Researcher: The target is the tRNA threonylcarbamoyladenosine biosynthesis protein TsaE from Desulfobacterales, possibly one domain of it.

Target sequence: MTTKISNWTIHTQSPEETVQLGNCIGKCLKPGQIVALIGDLGAGKTWLSRGIGTGLGILQNHHVHSPAFDLVHEHPGTIPMFHMDIYRLDDFSREDELWISEYLNSNTGVCVIEWANKFIKDILDEYLEIHLKTVDSNETERILTLISVGDKYTKLLENIKKEFTCEFLEKNR

Starting nanobody, numbered sequentially: DVQLQESGGGLVQAGGSLRLSCAASGSISSISVMGWWRQAPGKEREFVARIYNDGDTSLADSVKGRFTISIDSAENTLALQMNRLKPEDTAVYYCFAIRFHPYWGQGTQVTVSS

In silico complex, binder last:
């Protein structure tokens, strides 16, 4: 039933385009949804996260205070963004899992998880997975592959494709 | 850069069929979306069909069940099969491709006589 996986690939030529793509993604997201970002240092995960935030309507001129744990940054706005960087959680404890699970299950905002790896796949069944890769021949080019994991994320990916096509085709005619 | 060249337009009677082709050349490996728009005389451009690089397709409601969009990856050729054509399908049909910003062909005329 959940065997359909869509691998849609987009090339961006600058950090600005990566932010614009993030904005398109953010406009399609709803509370309770999860975005897993995978890529090496410098691949653009933070640029993409920033763009997603703008699409969610986060407040860009306010200081965002970290929660009690270093691993989650809350960004208030129309739809809050819970920005997580789990690079340092190779030694993931049961207590860390419970904390992360509270954010994942809260349905009050969108979780954007940088450095999502096979560890997260052990606790998550459904999410939007985004791979970011650099291009050796062009320092500002990025290749982004959007992968829907789970049936409800298949519809999300369809919506993102439509938003992207309409945004960049109609506005740039 | 991406270059697009349409072909296959022409005059056809209502109920007939046409197959449009769009040959893509240049830096085509990173194209995310290809498709067709059309513009009838005195009207605004309208979306007809698109195909994503993962194989998903989308068609306008006005052409669903009559038109089919496909891509021949070996030839880098986008196709639009148009069946059961109506006079209201008369338009210039434009091929487009998006790497992130759109590229357009020059258009091919389709005329459907009653």
């Amino acid at each position: 039933m959940t065997t359909k996986i869509s691998n849609w690939t987009i090339h961006t030529q600058s950090p600005e385009e990566t932010v614009q793509l993030g904005n398109c993604i953010g406009k399609c997201l709803k509370p309770g949804q999860i975005v897993a970002l995978i890529g090496d240092l410098g691949a653009g995960k933070t640029w993409l996260s920033r763009g997603i935030g703008t699409g969610l309507g986060i407040l860009q001129n306010h200081h965002v205070h970290s929660p009690a744990f270093d691993l989650v940054h809350e960004h208030p706005g129309t739809i809050p963004m819970f920005h997580m960087d789990i690079y340092r959680l190779d030694d993931f404890s049961r207590e860390d899992e419970l904390w992360i699970s509270e954010y994942l299950n809260s349905n009050t905002g969108v979780c954007v998880i940088e450095w999502a790896n096979k560890f997260i796949k052990d606790i998550l069944d459904e999410y939007l997975e985004i791979h970011l890769k650099t291009v050796d021949s062009n320092e500002t080019e990025r290749i982004l592959t959007l992968i829907s994991v789970g049936d409800k994320y298949t519809k999300l990916l369809e919506n993102i494709k439509k938003e992207f096509t309409c945004e960049f085709l109609e506005k740039n005619r | 850069d991406v270059q697009l060249q349409e072909s296959g337009g022409g005059l056809v009677q209502a109920g007939g069929s046409l197959r449009l082709s769009c040959a893509a050349s240049g830096s085509i490996s990173s194209i995310s979306v290809m498709g067709w728009w059309r513009q009838a005389p005195g009207k605004e451009r309208e979306f007809v069909a698109r195909i994503y690089n993962d194989g998903d397709t989308s068609l306008a409601d006005s052409v669903k069940g009559r038109f089919t969009i496909s891509i021949d990856s070996a030839e880098n050729t986008l196709a639009l099969q148009m069946n059961r054509l109506k006079p209201e399908d008369t338009a210039v049909y434009y091929c487009f491709a998006i790497r992130f910003h759109p590229y357009w062909g020059q258009g091919t005329q389709v005329t459907v006589s009653s």

Modeller: All structures and outcomes here are computational predictions, not measurements.

Researcher: Does S32->D/D56->F/R99->L weaken the binder's hold?

Modeller: Yes, the predicted hold is far weaker, with no reliable pose. In the starting design, CDR1's S32 rests against target W8 and I10, CDR2's D56 forms a salt bridge with target K161, and CDR3's R99 only grazes the target. This step cannot separate their effects.

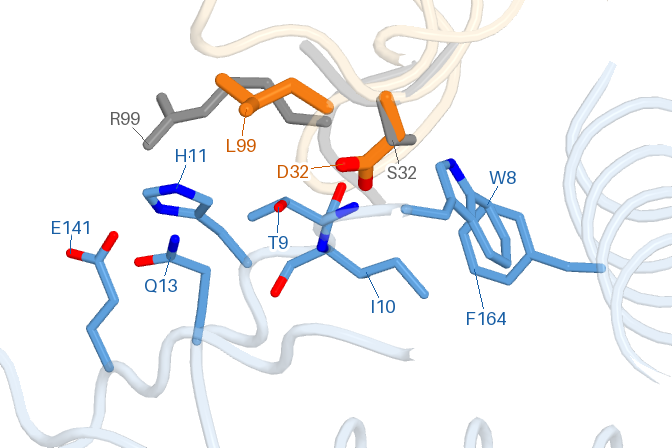
S32->D and R99->L overlaid on the earlier pose near target W8, I10 and H11, with old side chains gray, new ones orange and target residues blue. Throughout, dashed lines are the polar contacts of just the one model drawn; the discussion ignores those that don't recur across predictions.

Researcher: Suppose S32->D comes alone. What happens?

Modeller: Predicted binding weakens sharply, and no convincing pose emerges. S32 hydrogen-bonds to target W8 through its backbone, which aspartate could also do, so the likelier problem is a larger, charged side chain against a nonpolar surface.

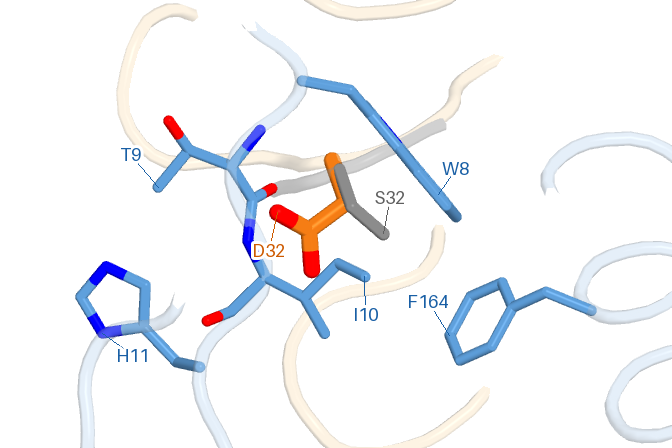
S32->D overlaid on the earlier pose near target W8 and I10.

Researcher: Gain, loss or no change from S30->R/Y52->E/S58->D?

Modeller: A large predicted loss, with placement uncertain. Binder S30 touches target H11, while S58 has no steady partner. CDR2's Y52 lies against target W8 and K161, hydrogen-bonding to T165 and the K161 backbone. Losing that ring may matter most, but it isn't isolated.

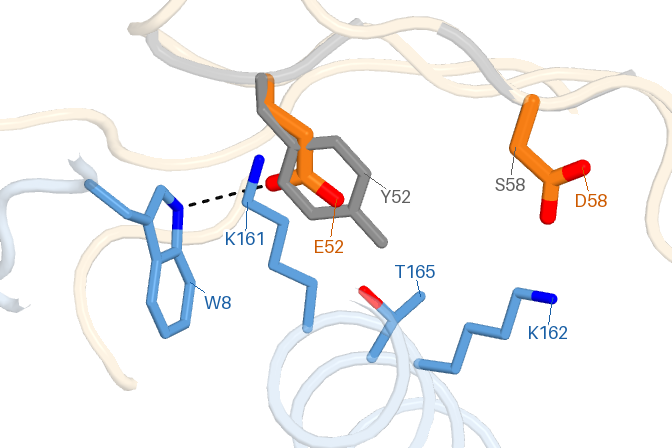
Y52->E and S58->D near target W8, K161 and T165.

Researcher: Does D54->F loosen the hold?

Modeller: Yes, greatly, in the prediction, and no pose is dependable. CDR2's D54 touches target W8, hydrogen-bonds to S6 and pairs with K161. Phenylalanine can make neither polar interaction, which probably explains the loss.

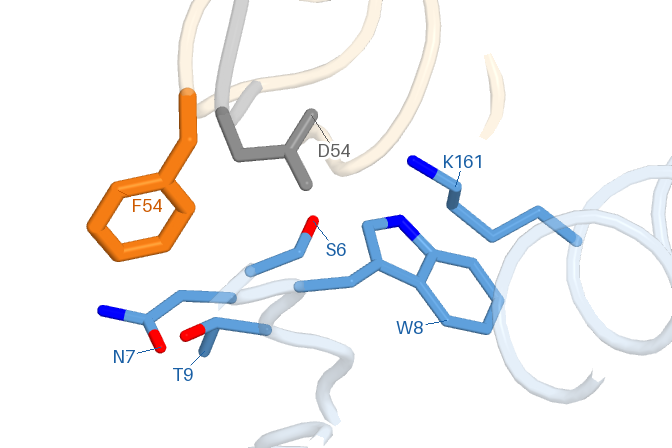
D54->F near target S6, W8 and K161.

Researcher: What would D54->Q/D56->L/F100->L do?

Modeller: Binding is expected to fall steeply. Both acidic partners of target K161 disappear, along with CDR3's F100 ring, which nestles among target residues including I10, L21, F164 and F168. The binder moves elsewhere, with Q54 barely reaching the target, L56 against target E74 and L100 against F69.

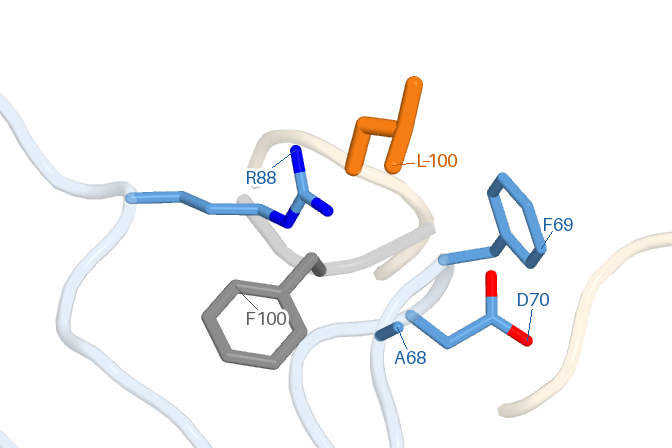
F100->L near target F69 and D70, with the old binder overlaid on the new pose.

Researcher: Gain, loss or no change from N53->Y?

Modeller: A large computed loss, without a trustworthy pose. CDR2's N53 hydrogen-bonds to the backbone of target T9, on a strand. Tyrosine is probably too long to reproduce that close fit.

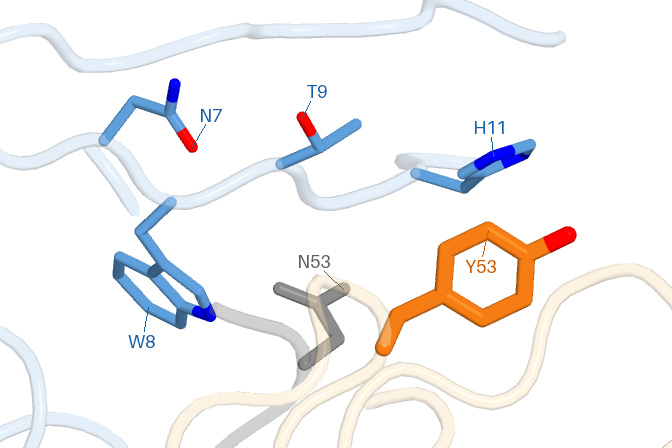
N53->Y near target W8 and T9.

Researcher: Does I31->F/S32->D/Y52->F reduce the hold?

Modeller: Yes, the modelled hold drops drastically, leaving no clear pose. Binder I31 has no regular contact, and F52 lacks the hydroxyl available for bonding to target T165. But S32->D is damaging enough alone, so the others remain unjudged.

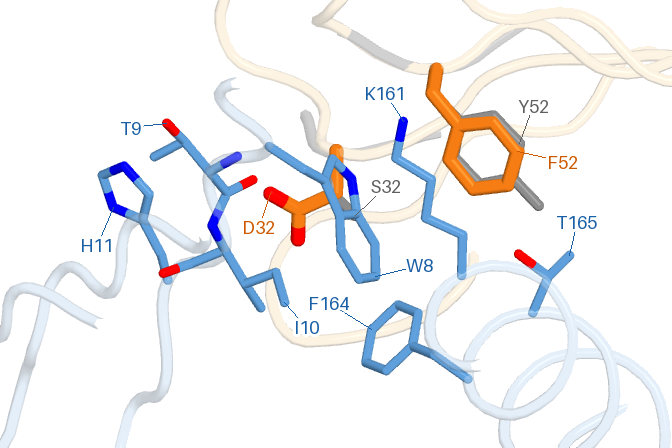
Y52->F and S32->D overlaid on the earlier pose near target W8, K161 and T165.

Researcher: Suppose we introduce S30->G/S32->D/F96->D?

Modeller: Binding would probably be much weaker, and the pose is unresolved. Glycine removes the side chain beside target H11, and aspartate replaces CDR3's F96 ring against nonpolar target L169. Again, S32->D could account for everything.

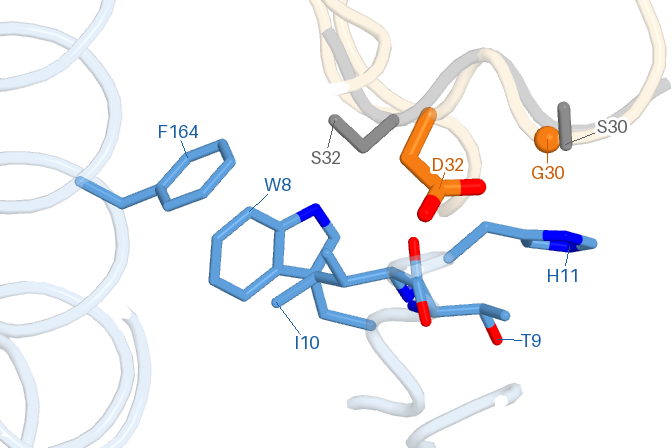
S32->D and S30->G overlaid on the earlier pose near target W8 and H11.

Researcher: Gain, loss or no change from N53->M/D54->I/H101->S?

Modeller: A heavy predicted loss, with no settled placement. The binder gives up polar side chains that engage target T9, S6 and K161. Serine may also be too short to keep the hydrogen bond from CDR3's H101 to target E17.

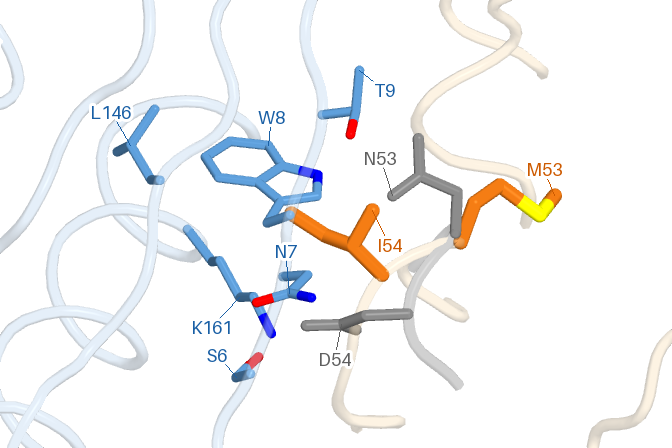
D54->I and N53->M overlaid on the earlier pose near target S6, T9 and K161.

Researcher: Does S32->R weaken the hold?

Modeller: Yes, severely, by prediction, and no credible pose remains. Both charges now fare badly beside target W8 and I10, suggesting a site too cramped or nonpolar for either.

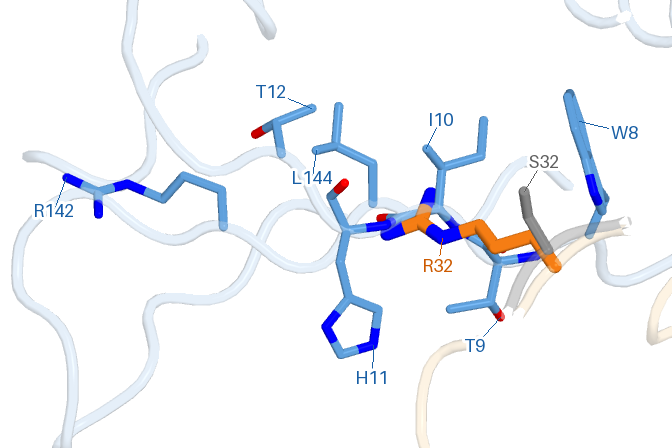
S32->R overlaid on the earlier pose near target W8 and I10.

Researcher: What would happen with S32->A/Y52->Q/D56->S?

Modeller: Binding would probably weaken. The binder leaves its position at target W8 and K161: A32 meets target D70, Q52 meets E74, and S56 has no lasting contact. With a ring and a charge also gone, alanine cannot be singled out.

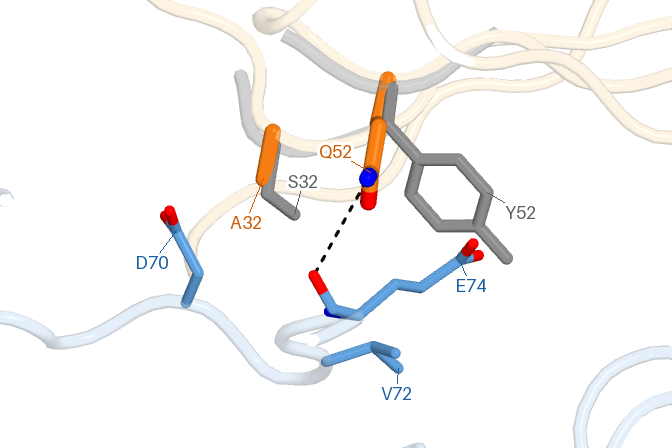
Y52->Q and S32->A near target D70 and E74, with the old binder overlaid on the new pose.

Researcher: Gain, loss or no change from S30->D?

Modeller: A large predicted loss, with no reliable pose. Binder S30 rests on target H11, and that contact alone doesn't explain it. Repulsion from nearby target E141 is one possibility.

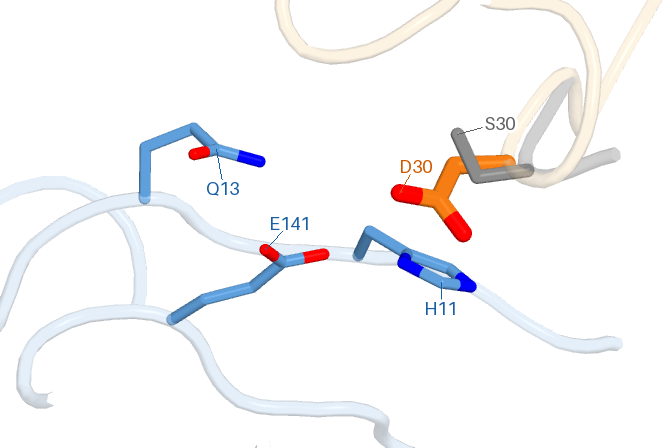
S30->D overlaid on the earlier pose near target H11, Q13 and E141.

Researcher: Does D54->N reduce the hold?

Modeller: Yes, the computed hold is far poorer and the pose uncertain. Asparagine keeps aspartate's size and can hydrogen-bond, but cannot form the salt bridge with target K161. That points to charge as the requirement.

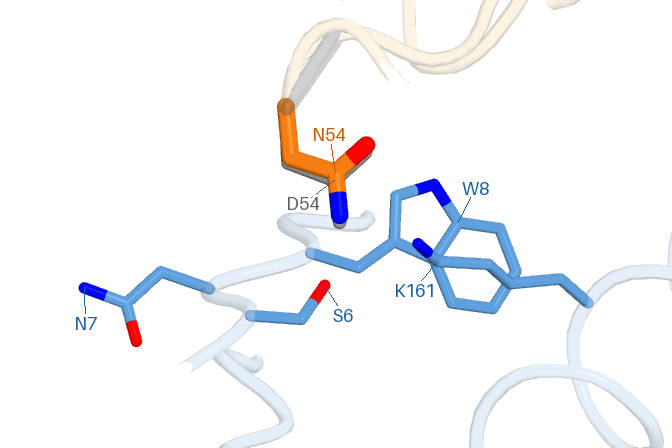
D54->N overlaid on the earlier pose near target S6 and K161.

Researcher: Suppose the binder takes S32->Y/D56->G/F96->Y?

Modeller: Predicted binding falls sharply, with no convincing placement. Y32 may crowd target W8 and I10, G56 cannot pair with target K161, and Y96 brings a hydroxyl near target L169. Any could contribute.

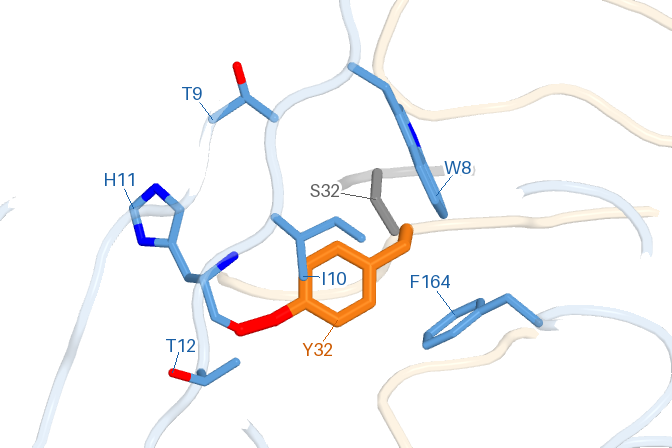
S32->Y near target W8, I10 and F164.

Researcher: Gain, loss or no change from S29->L/S30->K/F100->I?

Modeller: A predicted gain, making this the running best. CDR1's position 29 still has no steady contact, and K30 keeps the contact with target H11. I100 retains target E17, L21 and F168 but gives up I10, T12, Q20 and F164. Meanwhile, binder S32 gains target F164, and F96 gains T165. The smaller side chain may let the binder settle differently, though no edit can take the credit alone.

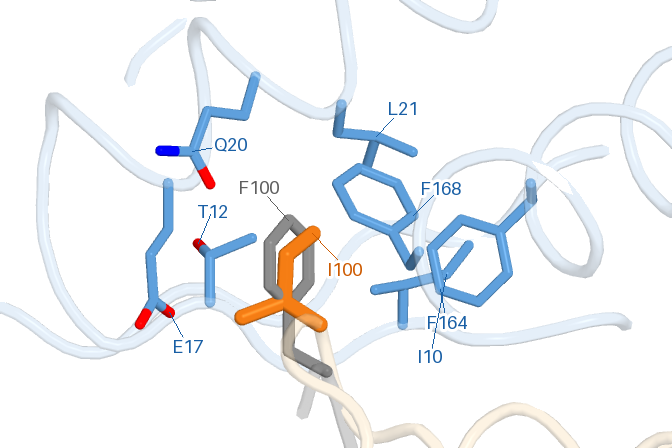
F100->I near target E17, L21, F164 and F168.

Researcher: On that background, does I31->L weaken the hold?

Modeller: No, the predicted hold becomes firmer, and the edit joins the running best. Neither side chain steadily touches the target, and binder F96 even loses target T165. The contacts don't explain the gain; a change in CDR1's shape might.

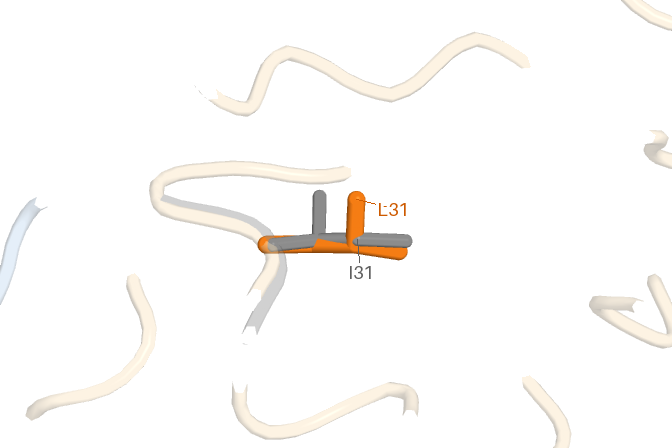
I31->L, with no target residue close enough to draw.

Researcher: What would F96->L/I98->V/R99->G do to that design?

Modeller: Binding is expected to be much weaker. L96 still touches target L169, and V98 keeps F164 and L169 while trading T165 for F168. In the running best, R99 lies against target H11 and Q13, hydrogen-bonds to the H11 backbone and forms a salt bridge with E17. Glycine merely brushes the target, making it the likeliest cause, though it isn't isolated.

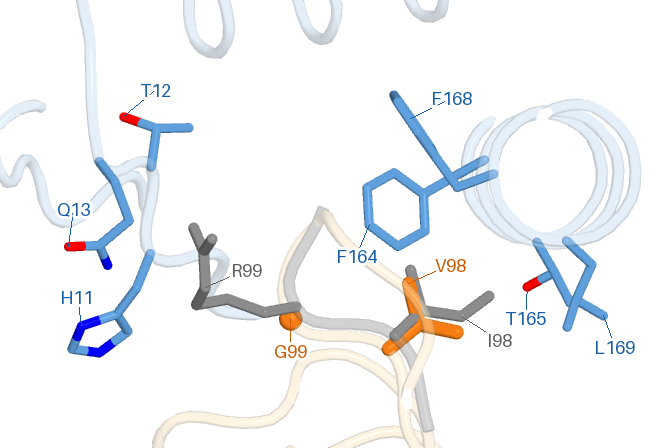
I98->V and R99->G near target H11, Q13, F164 and L169.

Researcher: Gain, loss or no change from S32->R/D54->S/I98->L?

Modeller: A large computed loss, without a dependable pose. Arginine replaces the small serine against target W8 and F164, and S54 cannot pair with target K161, echoing earlier losses. The effect of L98, where isoleucine meets target F164, T165 and L169, stays unknown.

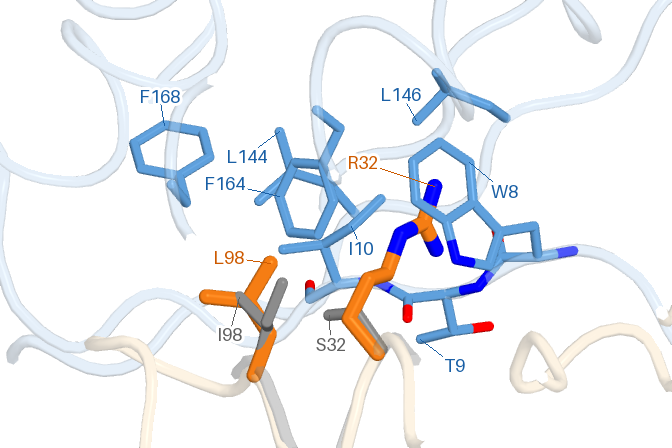
S32->R and I98->L overlaid on the earlier pose near target W8, I10 and F164.

Researcher: Which design is best overall?

Modeller: The one carrying S29->L/S30->K/I31->L/F100->I. It has a confidently modelled interface and is predicted to bind far better than the start.

Final sequence: DVQLQESGGGLVQAGGSLRLSCAASGSILKLSVMGWWRQAPGKEREFVARIYNDGDTSLADSVKGRFTISIDSAENTLALQMNRLKPEDTAVYYCFAIRIHPYWGQGTQVTVSS

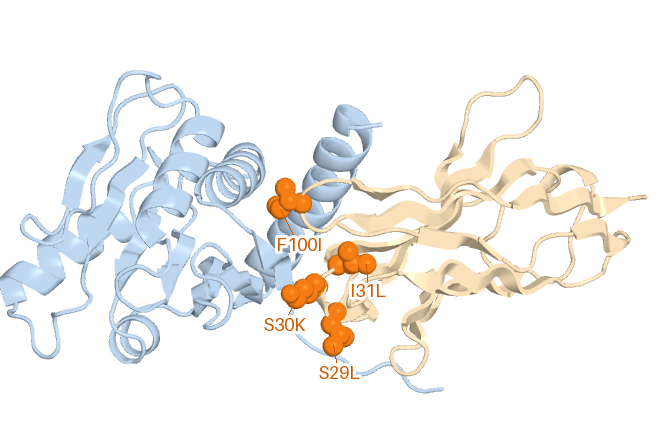
The final complex, with target pale blue, binder pale orange and side chains that differ from the start as orange spheres.

Researcher: What does this target want from a binder?

Modeller: Along the target's W8 to H11 strand, the predictions favor a small serine at binder position 32 and N53 bonding to the backbone. At target K161, they favor a negative charge at 54, supported by D56 and the Y52 ring.

Binder R99 and H101 supply polar partners for target E17. Nonpolar W37, F96, I98, I100, P102 and W104 cover the helical patch around target L21, F164, F168 and L169. Where these positions vary at all, it is only in combined edits, so their individual requirements are less certain.

The predictions also favor leucine at 31 and, as a set, L29, K30 and I100. They argue against aspartate at 30, either charge at 32, tyrosine at 53 and a neutral side chain at 54.